A binder for this site on a Methanothermobacter glycerophosphodiester phosphodiesterase had to meet several kinds of chemistry at once. The surface combined a lysine-bearing helix, strands and loops with hydrophobic side chains, and exposed backbone groups able to form hydrogen bonds. Polar groups give up water when an interface closes over them, so the problem was to supply new partners while also matching the shape of the nonpolar patches.

The target sequence was: MLITSFYHGSLKKIKTLNENIETGAIFSCQPIKPEKLALDARADAIFPKHKFVNQKMIEKVHEHKIKIYPWTIDNPKTAKKLIKLGADGIVTNKLIGPKLHY

The starting binder was a 119-residue nanobody: QVQLQESGGGLVQAGGSLRLSCAASGTVSDNYLNGWYRQAPGKQREWVAGIDSGGDIDYADFVKGRFTISRDNAKNTVFLQMNSLKPEDTAVYYCNRLALDGGIQTAPWGKGTQVTVSS

Predicted structure:
Amino acid sequence: MLITSFYHGSLKKIKTLNENIETGAIFSCQPIKPEKLALDARADAIFPKHKFVNQKMIEKVHEHKIKIYPWTIDNPKTAKKLIKLGADGIVTNKLIGPKLHY
Amino acid sequence: QVQLQESGGGLVQAGGSLRLSCAASGTVSDNYLNGWYRQAPGKQREWVAGIDSGGDIDYADFVKGRFTISRDNAKNTVFLQMNSLKPEDTAVYYCNRLALDGGIQTAPWGKGTQVTVSS
């Protein structure tokens, strides 16, 4: 079970109550230290808005075994770019598969 | 849930060839991105090549025409033919498969297959 929230303090409380629940910290910014943002929340993953994601962010969180799932991806080119950079997955509102390009 | 199994790694001399396979089983979406990645000890995992469900293929610049990705959709298997191997290609090779359906989609990794290129 994965719980995600913009309220990072709530994620930390969840981990205190049950360490087995996987958590993801949602944010819409480019943190100076994305790994510290996640570690302070005891999060297993980060869910950044995709436009703020770069290679450095991915590398820094992966050094601490933290996964990254950018949101919200609405086309396959953006999905390909993020996966190539090393994202562990993506968040989409709907099907965006390659069949949609002609 | 999709499961991935890499195979085909091994020890080969420089200039040699290997063919890697990535077999998907379980709940396999026909709307996907498959990728090959590699990770040498102490280094970050890096993307090598990718193919999508529509057949669109892309390669990392360091491939330089030495590697060829292909697939057999009937077997849900993606291949990486690696020619002209160099010692710098030594790494554990991973595949992943990202479903492009709605919601939170993970790109699960296989267990990896070791490729060792000796001089």

Residues are numbered sequentially along each chain, without an antibody numbering scheme. Every structure, and every gain, loss or unchanged result, was a computational estimate rather than a measurement.

In the starting model, the binder's CDR3 loop ran along the target, making backbone hydrogen bonds with target D88, I90, T92 and I96. Binder aspartates in CDR1 and CDR2 paired with target lysines, and framework residues touched the helices. This was the first working design, the best so far, from which each variant was made and against which it was judged.

The first variant changed D to N at position 30 and Y to L at position 32, both in CDR1. According to the prediction, it was far worse at holding the target, and no reliable pose emerged. Binder D30 had formed a salt bridge with target K99, which a neutral amide cannot reproduce. Y32 had no steady target contact but may have supported the loop, so either mutation could have been responsible.

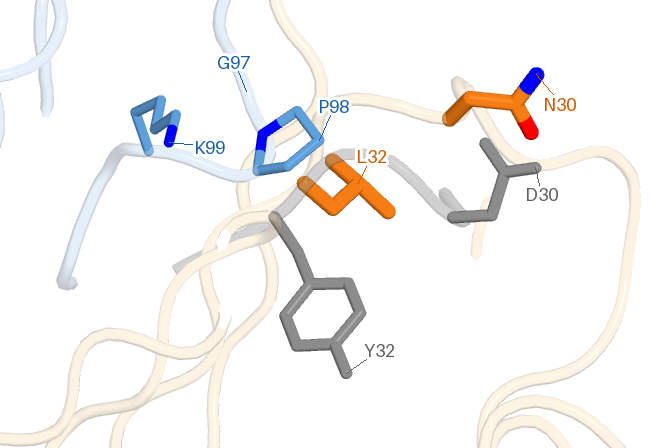
D to N at position 30 and Y to L at 32 near target G97, P98 and K99, with old side chains gray, new ones orange and target residues blue. Dashes in these pictures mark polar contacts in a single prediction; some don't hold up in repeat predictions, and the text doesn't count them.

In CDR3, G to R at position 102 was paired with Q to E at position 105. The predicted verdict was weaker binding, with no dependable pose. Binder G102 had grazed target T92, K94 and L95, while Q105 had bonded backbone to backbone with target I90. Arginine would bring bulk and positive charge near a lysine, but its effect could not be separated from that of the glutamate.

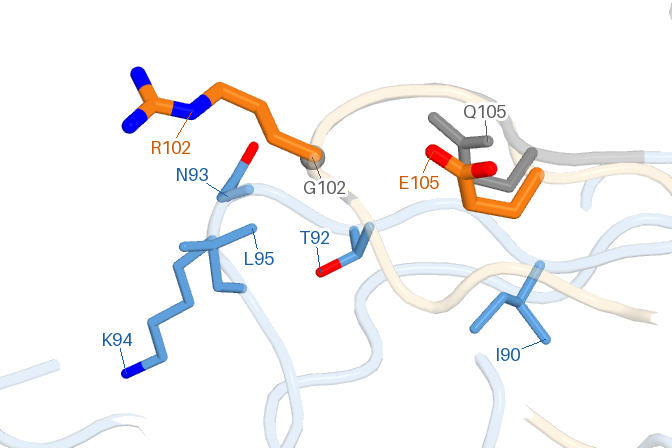
G to R at position 102 and Q to E at 105, with target I90 and T92 through L95.

With L to F at position 33 in CDR1 and G to P at position 102, affinity was estimated to be higher than that of the working design. Leucine had lain against target A79 and K80; phenylalanine met K80 and K84, whose long methylene chains can cushion an aromatic ring. Proline fitted against target N93, K94 and L95 and may have stiffened the loop. Binder S53 gained hydrogen bonds to the backbone of target P98 and H101, although binder D101 and G103 each lost one to target T92. Neither mutation could take sole credit, and both entered the working design.

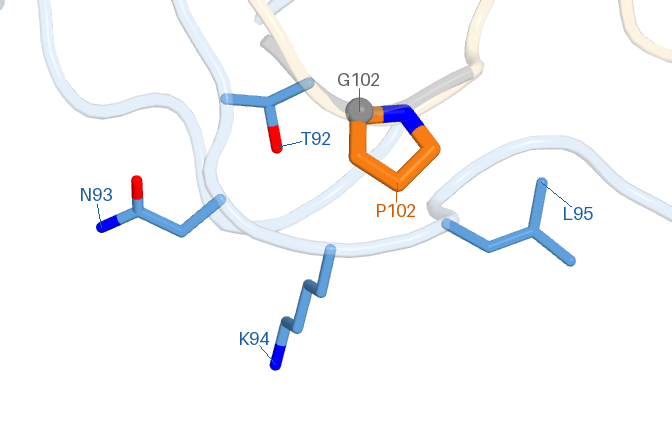
G to P at position 102 beside target T92, N93, K94 and L95.

Two CDR2 mutations, G to N at position 54 and D to A at position 58, were predicted to loosen the binder's hold. Asparagine touched target P98 in place of glycine's backbone hydrogen bond to target H101. Alanine made no steady contact where aspartate had formed a salt bridge with target K84. Each mutation thus removed a polar link, and either loss might have mattered.

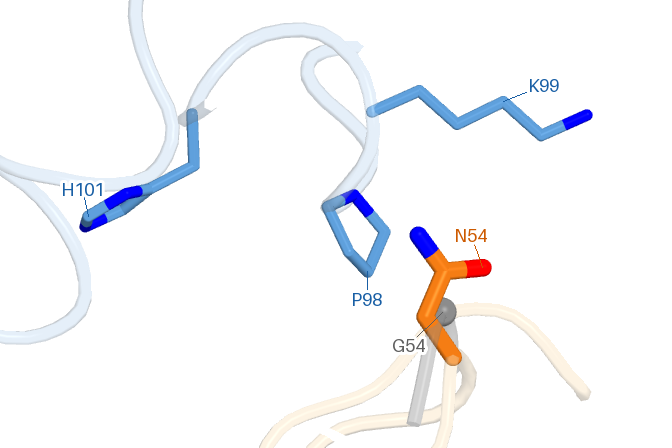
G to N at position 54 near target P98, K99 and H101.

For Q to W at position 105 alone, the computed verdict was much weaker binding, and the complex could not be modelled with confidence. Glutamine's link to target I90 had run through the backbone, which tryptophan also possesses. The large indole may have prevented the two chains from lining up.

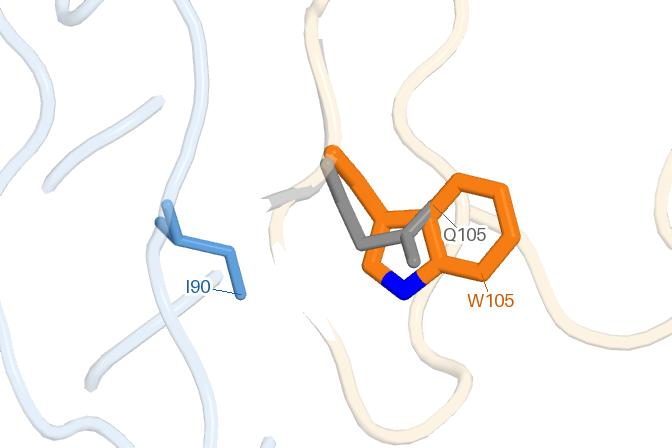
Q to W at position 105 beside target I90.

The variant with I to T at position 104 had a lower estimated affinity than the working design. Both side chains rested on target F47 and V91, though the bond from binder G54 to target H101 disappeared. Threonine keeps the branching of isoleucine but is smaller and carries a hydroxyl, probably a poorer match for this nonpolar patch.

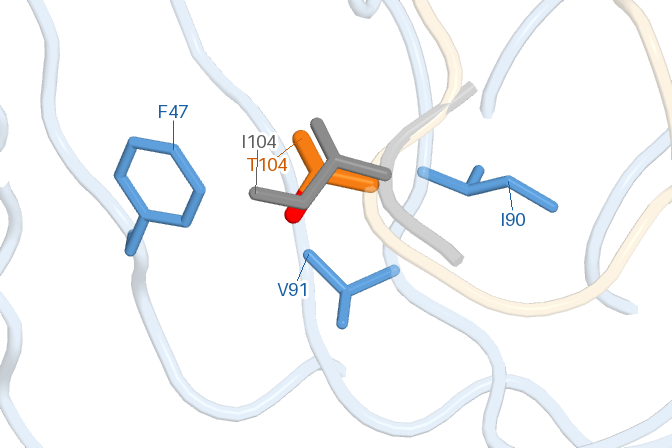
I to T at position 104 with target F47, I90 and V91.

According to the prediction, G to D at position 55 in CDR2, together with P to N at position 102, made the binder worse at holding the target. Neither residue at 55 had a steady target contact. Asparagine only brushed target T92 and K94, whereas proline had sat against N93, K94 and L95. Binder G103 regained a hydrogen bond to target T92, but several CDR1 contacts vanished. Lost proline packing was a plausible cause, though not an isolated one.

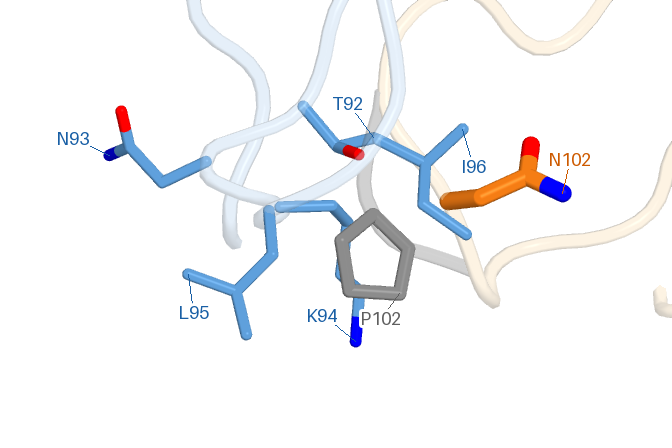
P to N at position 102 beside target T92 through I96.

The modelled verdict on D to F at position 58 was a large loss of binding, with no credible pose. Phenylalanine removed the carboxylate that had paired with target K84 and added a bulky ring. Together with the earlier alanine variant, this suggested that the position needed its negative charge.

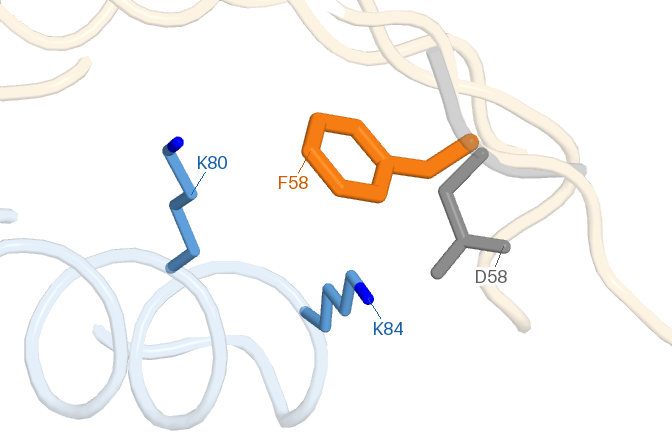
D to F at position 58 near target K80 and K84.

After L to V at position 100 in CDR3, estimated affinity fell below that of the working design. Leucine had covered target I96 and G97 and shared a backbone hydrogen bond with I96. Valine merely skimmed target I90 and T92, and the bonds from binder S53 and G54 to target H101 were lost. Although still hydrophobic, valine is shorter and branches nearer the backbone, which apparently spoiled the fit.

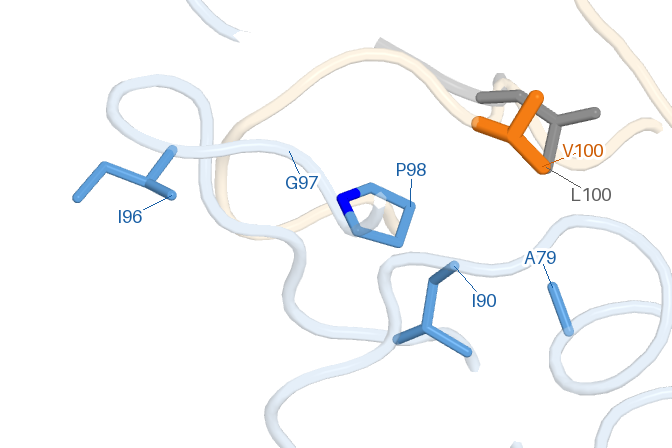
L to V at position 100 with target A79, I90, I96, G97 and P98.

Changing L to G at position 98, also in CDR3, was predicted to weaken the hold greatly, and left the pose uncertain. Leucine had nestled against target I83 and I90, spanning a helix and a strand. Glycine offered no side chain and added flexibility, so the mutation probably removed a hydrophobic anchor.

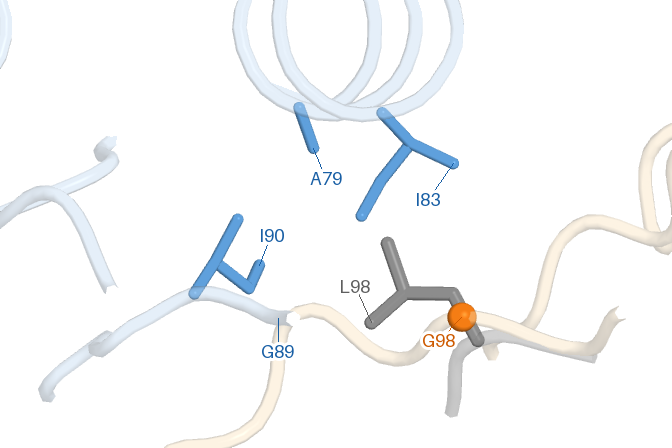
L to G at position 98, overlaid on the earlier design's pose, with target A79, I83, G89 and I90.

For L to A at position 100, the predicted verdict was sharply reduced binding. Alanine kept the backbone bond and a contact with target I96 but lost G97. The CDR2 bonds to target H101 disappeared, and binder F33 shifted from target K84 toward P76 and A79. The decline from leucine through valine to alanine suggested that nonpolar volume mattered even when the backbone bond survived.

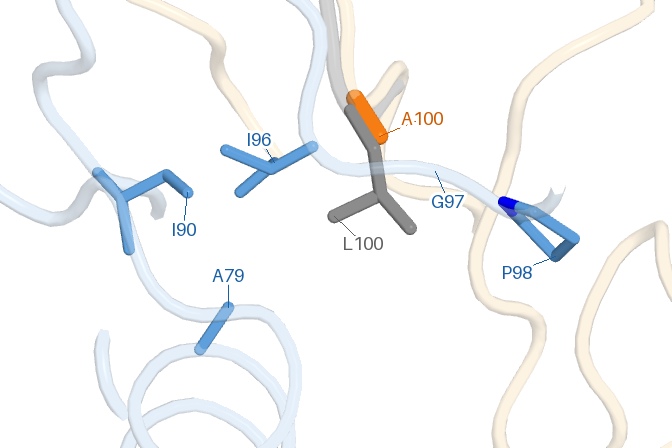
L to A at position 100 with target A79, I90, I96, G97 and P98.

A variant combining D to I at position 30 with L to Y at position 98 was estimated to bind less tightly than the working design. Isoleucine touched target L100, as aspartate by then did. Tyrosine retained target I83, exchanged I90 for A87 and G89, and hydrogen bonded to the backbone of A87. Meanwhile binder S53 lost its bonds to target P98 and H101. The larger ring may have displaced the binder, although the two mutations were not separated.

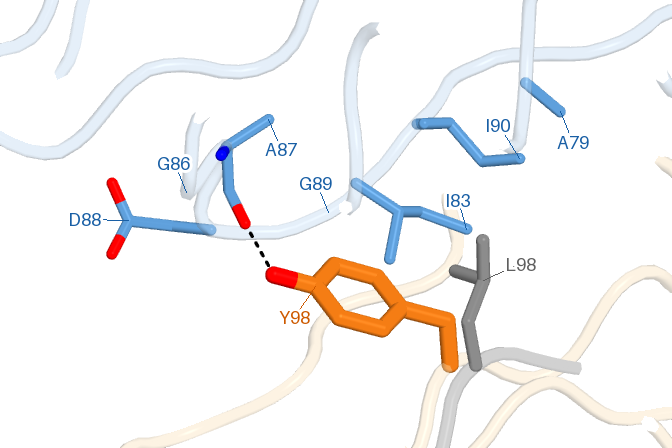
L to Y at position 98 with target A79, I83 and G86 through I90.

According to the prediction, F to H at position 33 with S to R at position 53 left the binder far less able to hold the target, and no convincing pose was found. Histidine put a smaller, more polar ring where phenylalanine had met target K80 and K84. Serine had fitted against target P98, L100 and H101, where arginine may have been too large. Either change could have sufficed.

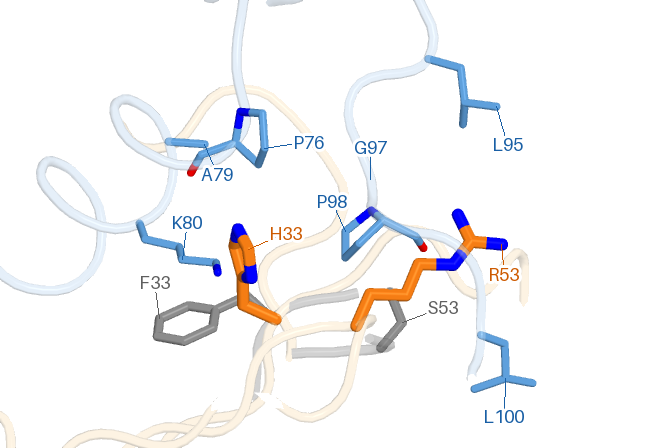
F to H at position 33 and S to R at 53, overlaid on the earlier design's pose, with target P76, A79, K80, L95, G97, P98 and L100.

The computed verdict on G to S at position 55 with P to D at position 102 was poorer binding. Serine, like glycine, found no steady target partner. Aspartate retained only target K94 of proline's three neighbors and formed no salt bridge with it, while the CDR2 bonds to target H101 were lost. Proline again seemed the better fit, but this variant had also replaced the glycine at 55.

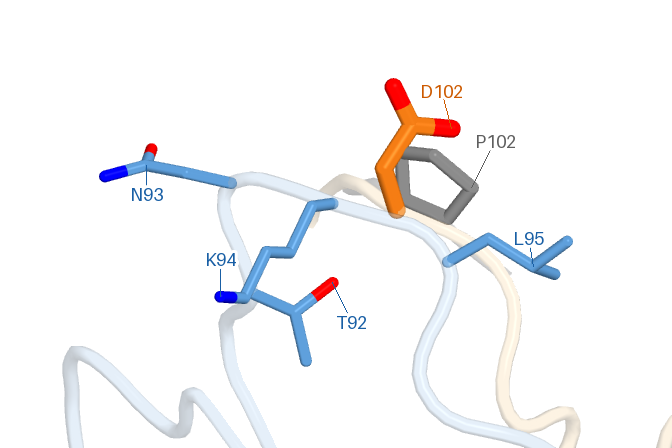
P to D at position 102 beside target T92, N93, K94 and L95.

With G to D at position 103 in CDR3, estimated affinity lay far below that of the working design, and the binder had no trustworthy placement. Glycine had bonded backbone to backbone with target T92. That close approach may have left no room for a side chain, or required a conformation that glycine adopts most easily.

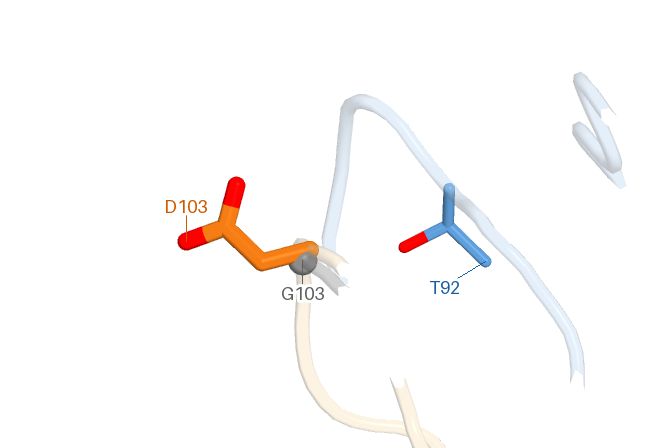
G to D at position 103 beside target T92.

The mutation T to R at position 106 in CDR3 was predicted to strengthen the hold. Threonine had leaned on target Y69. Arginine kept that contact and reached target E22 to form a salt bridge, which probably outweighed the lost contact between binder P102 and target N93. R106 joined the working design.

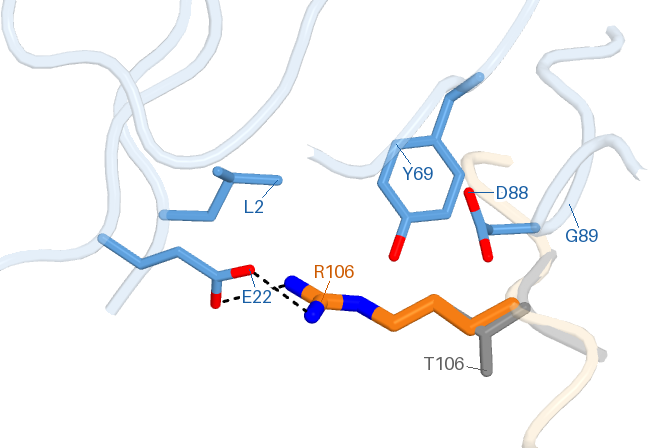
T to R at position 106 with target L2, E22, Y69, D88 and G89.

For R to I at position 106, the predicted verdict was much poorer binding. Isoleucine still touched target Y69 but could not pair with E22. Like threonine, it was short and uncharged, which supported the inference that arginine's advantage came from reach and charge.

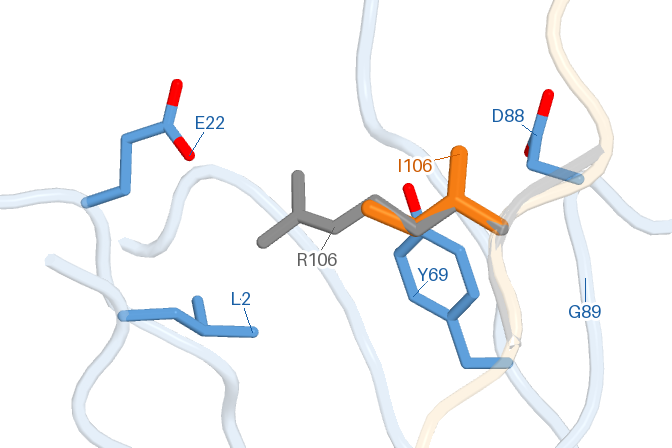
R to I at position 106 with target L2, E22, Y69, D88 and G89.

The variant with N to S at position 34 in CDR1 and Q to N at position 105 had an estimated affinity close to that of the working design. Neither residue at 34 steadily touched the target, and asparagine at 105 preserved the backbone bond to target I90. Binder D101 and G103 gained hydrogen bonds to target T92 without an evident benefit. A shorter amide seemed tolerable at 105, but neither mutation was kept.

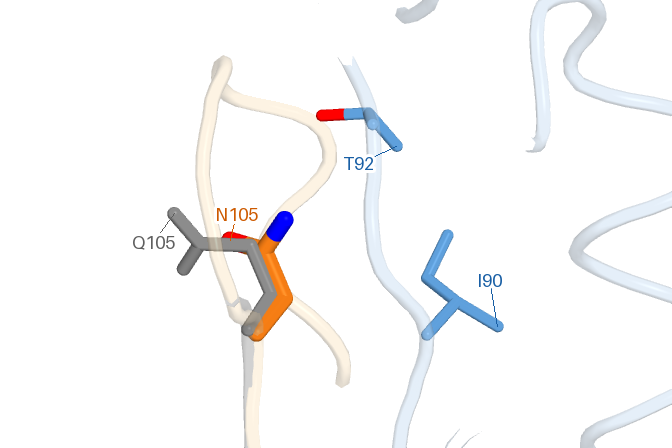
Q to N at position 105 near target I90 and T92.

According to the prediction, F to Y at position 33 with D to E at position 101 in CDR3 made the binder better at holding the target. Tyrosine stayed against target K80 and K84, though it lacked a contact that phenylalanine had by then made with I83. Aspartate had only grazed target T92, K94 and L95, whereas the longer glutamate settled against L95. Binder S53 also regained contact with target L100, and binder P102 with target N93. Closer packing may have explained the gain, which could not be assigned to either mutation alone. Both were retained.

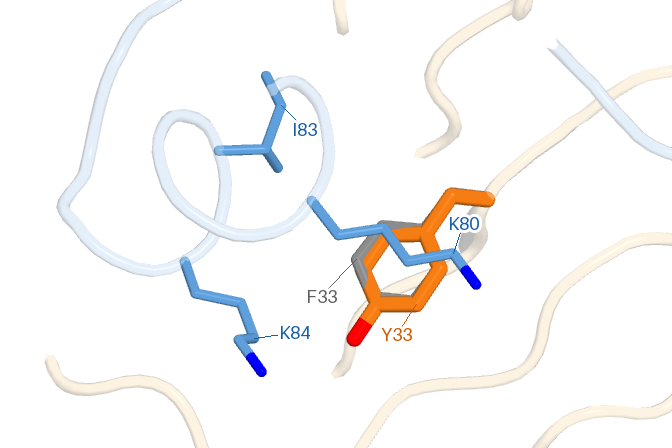
F to Y at position 33 with target K80, I83 and K84.

That variant was the best overall, with a confidently modelled interface and predicted binding far better than at the start. It carried L to Y at position 33, D to E at 101, G to P at 102 and T to R at 106.

Its sequence was: QVQLQESGGGLVQAGGSLRLSCAASGTVSDNYYNGWYRQAPGKQREWVAGIDSGGDIDYADFVKGRFTISRDNAKNTVFLQMNSLKPEDTAVYYCNRLALEPGIQRAPWGKGTQVTVSS

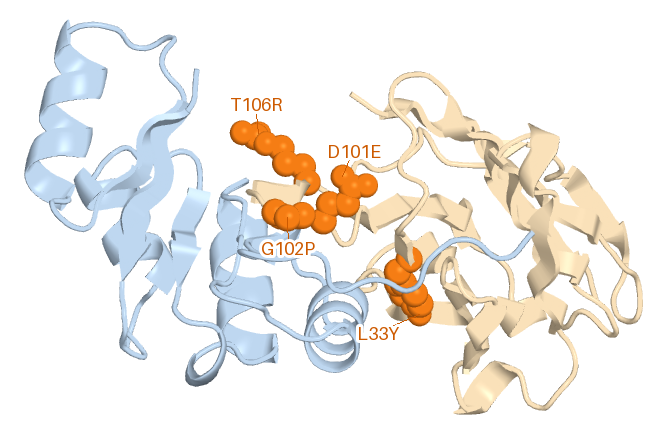
The whole final complex, with the target pale blue, the binder pale orange and side chains that differ from the start shown as orange spheres.

The predictions favored a binder whose CDR3 paired with the backbone of target D88, I90, T92 and I96 and was anchored by well-fitted nonpolar side chains. These were leucine at 98 against target I83 and I90, leucine at 100 against target I96 and G97, and isoleucine at 104 against target F47 and V91. The loop fared best with glycine at 103, an amide at 105 and arginine at 106, reaching target E22.

Around target K80 and K84, the favored arrangement was an aromatic ring at binder position 33 and aspartates at 52, 56 and 58, although only 58 of those three was varied. Tyrosine at 33, proline at 102, glutamate at 101 and serine at 53 were supported only by paired mutations. The changes that the predictions advised against were shrinking the nonpolar anchors or making them polar, crowding the backbone pairing at 103 or 105, and replacing the charged side chains at 58 or 106 with hydrophobic ones.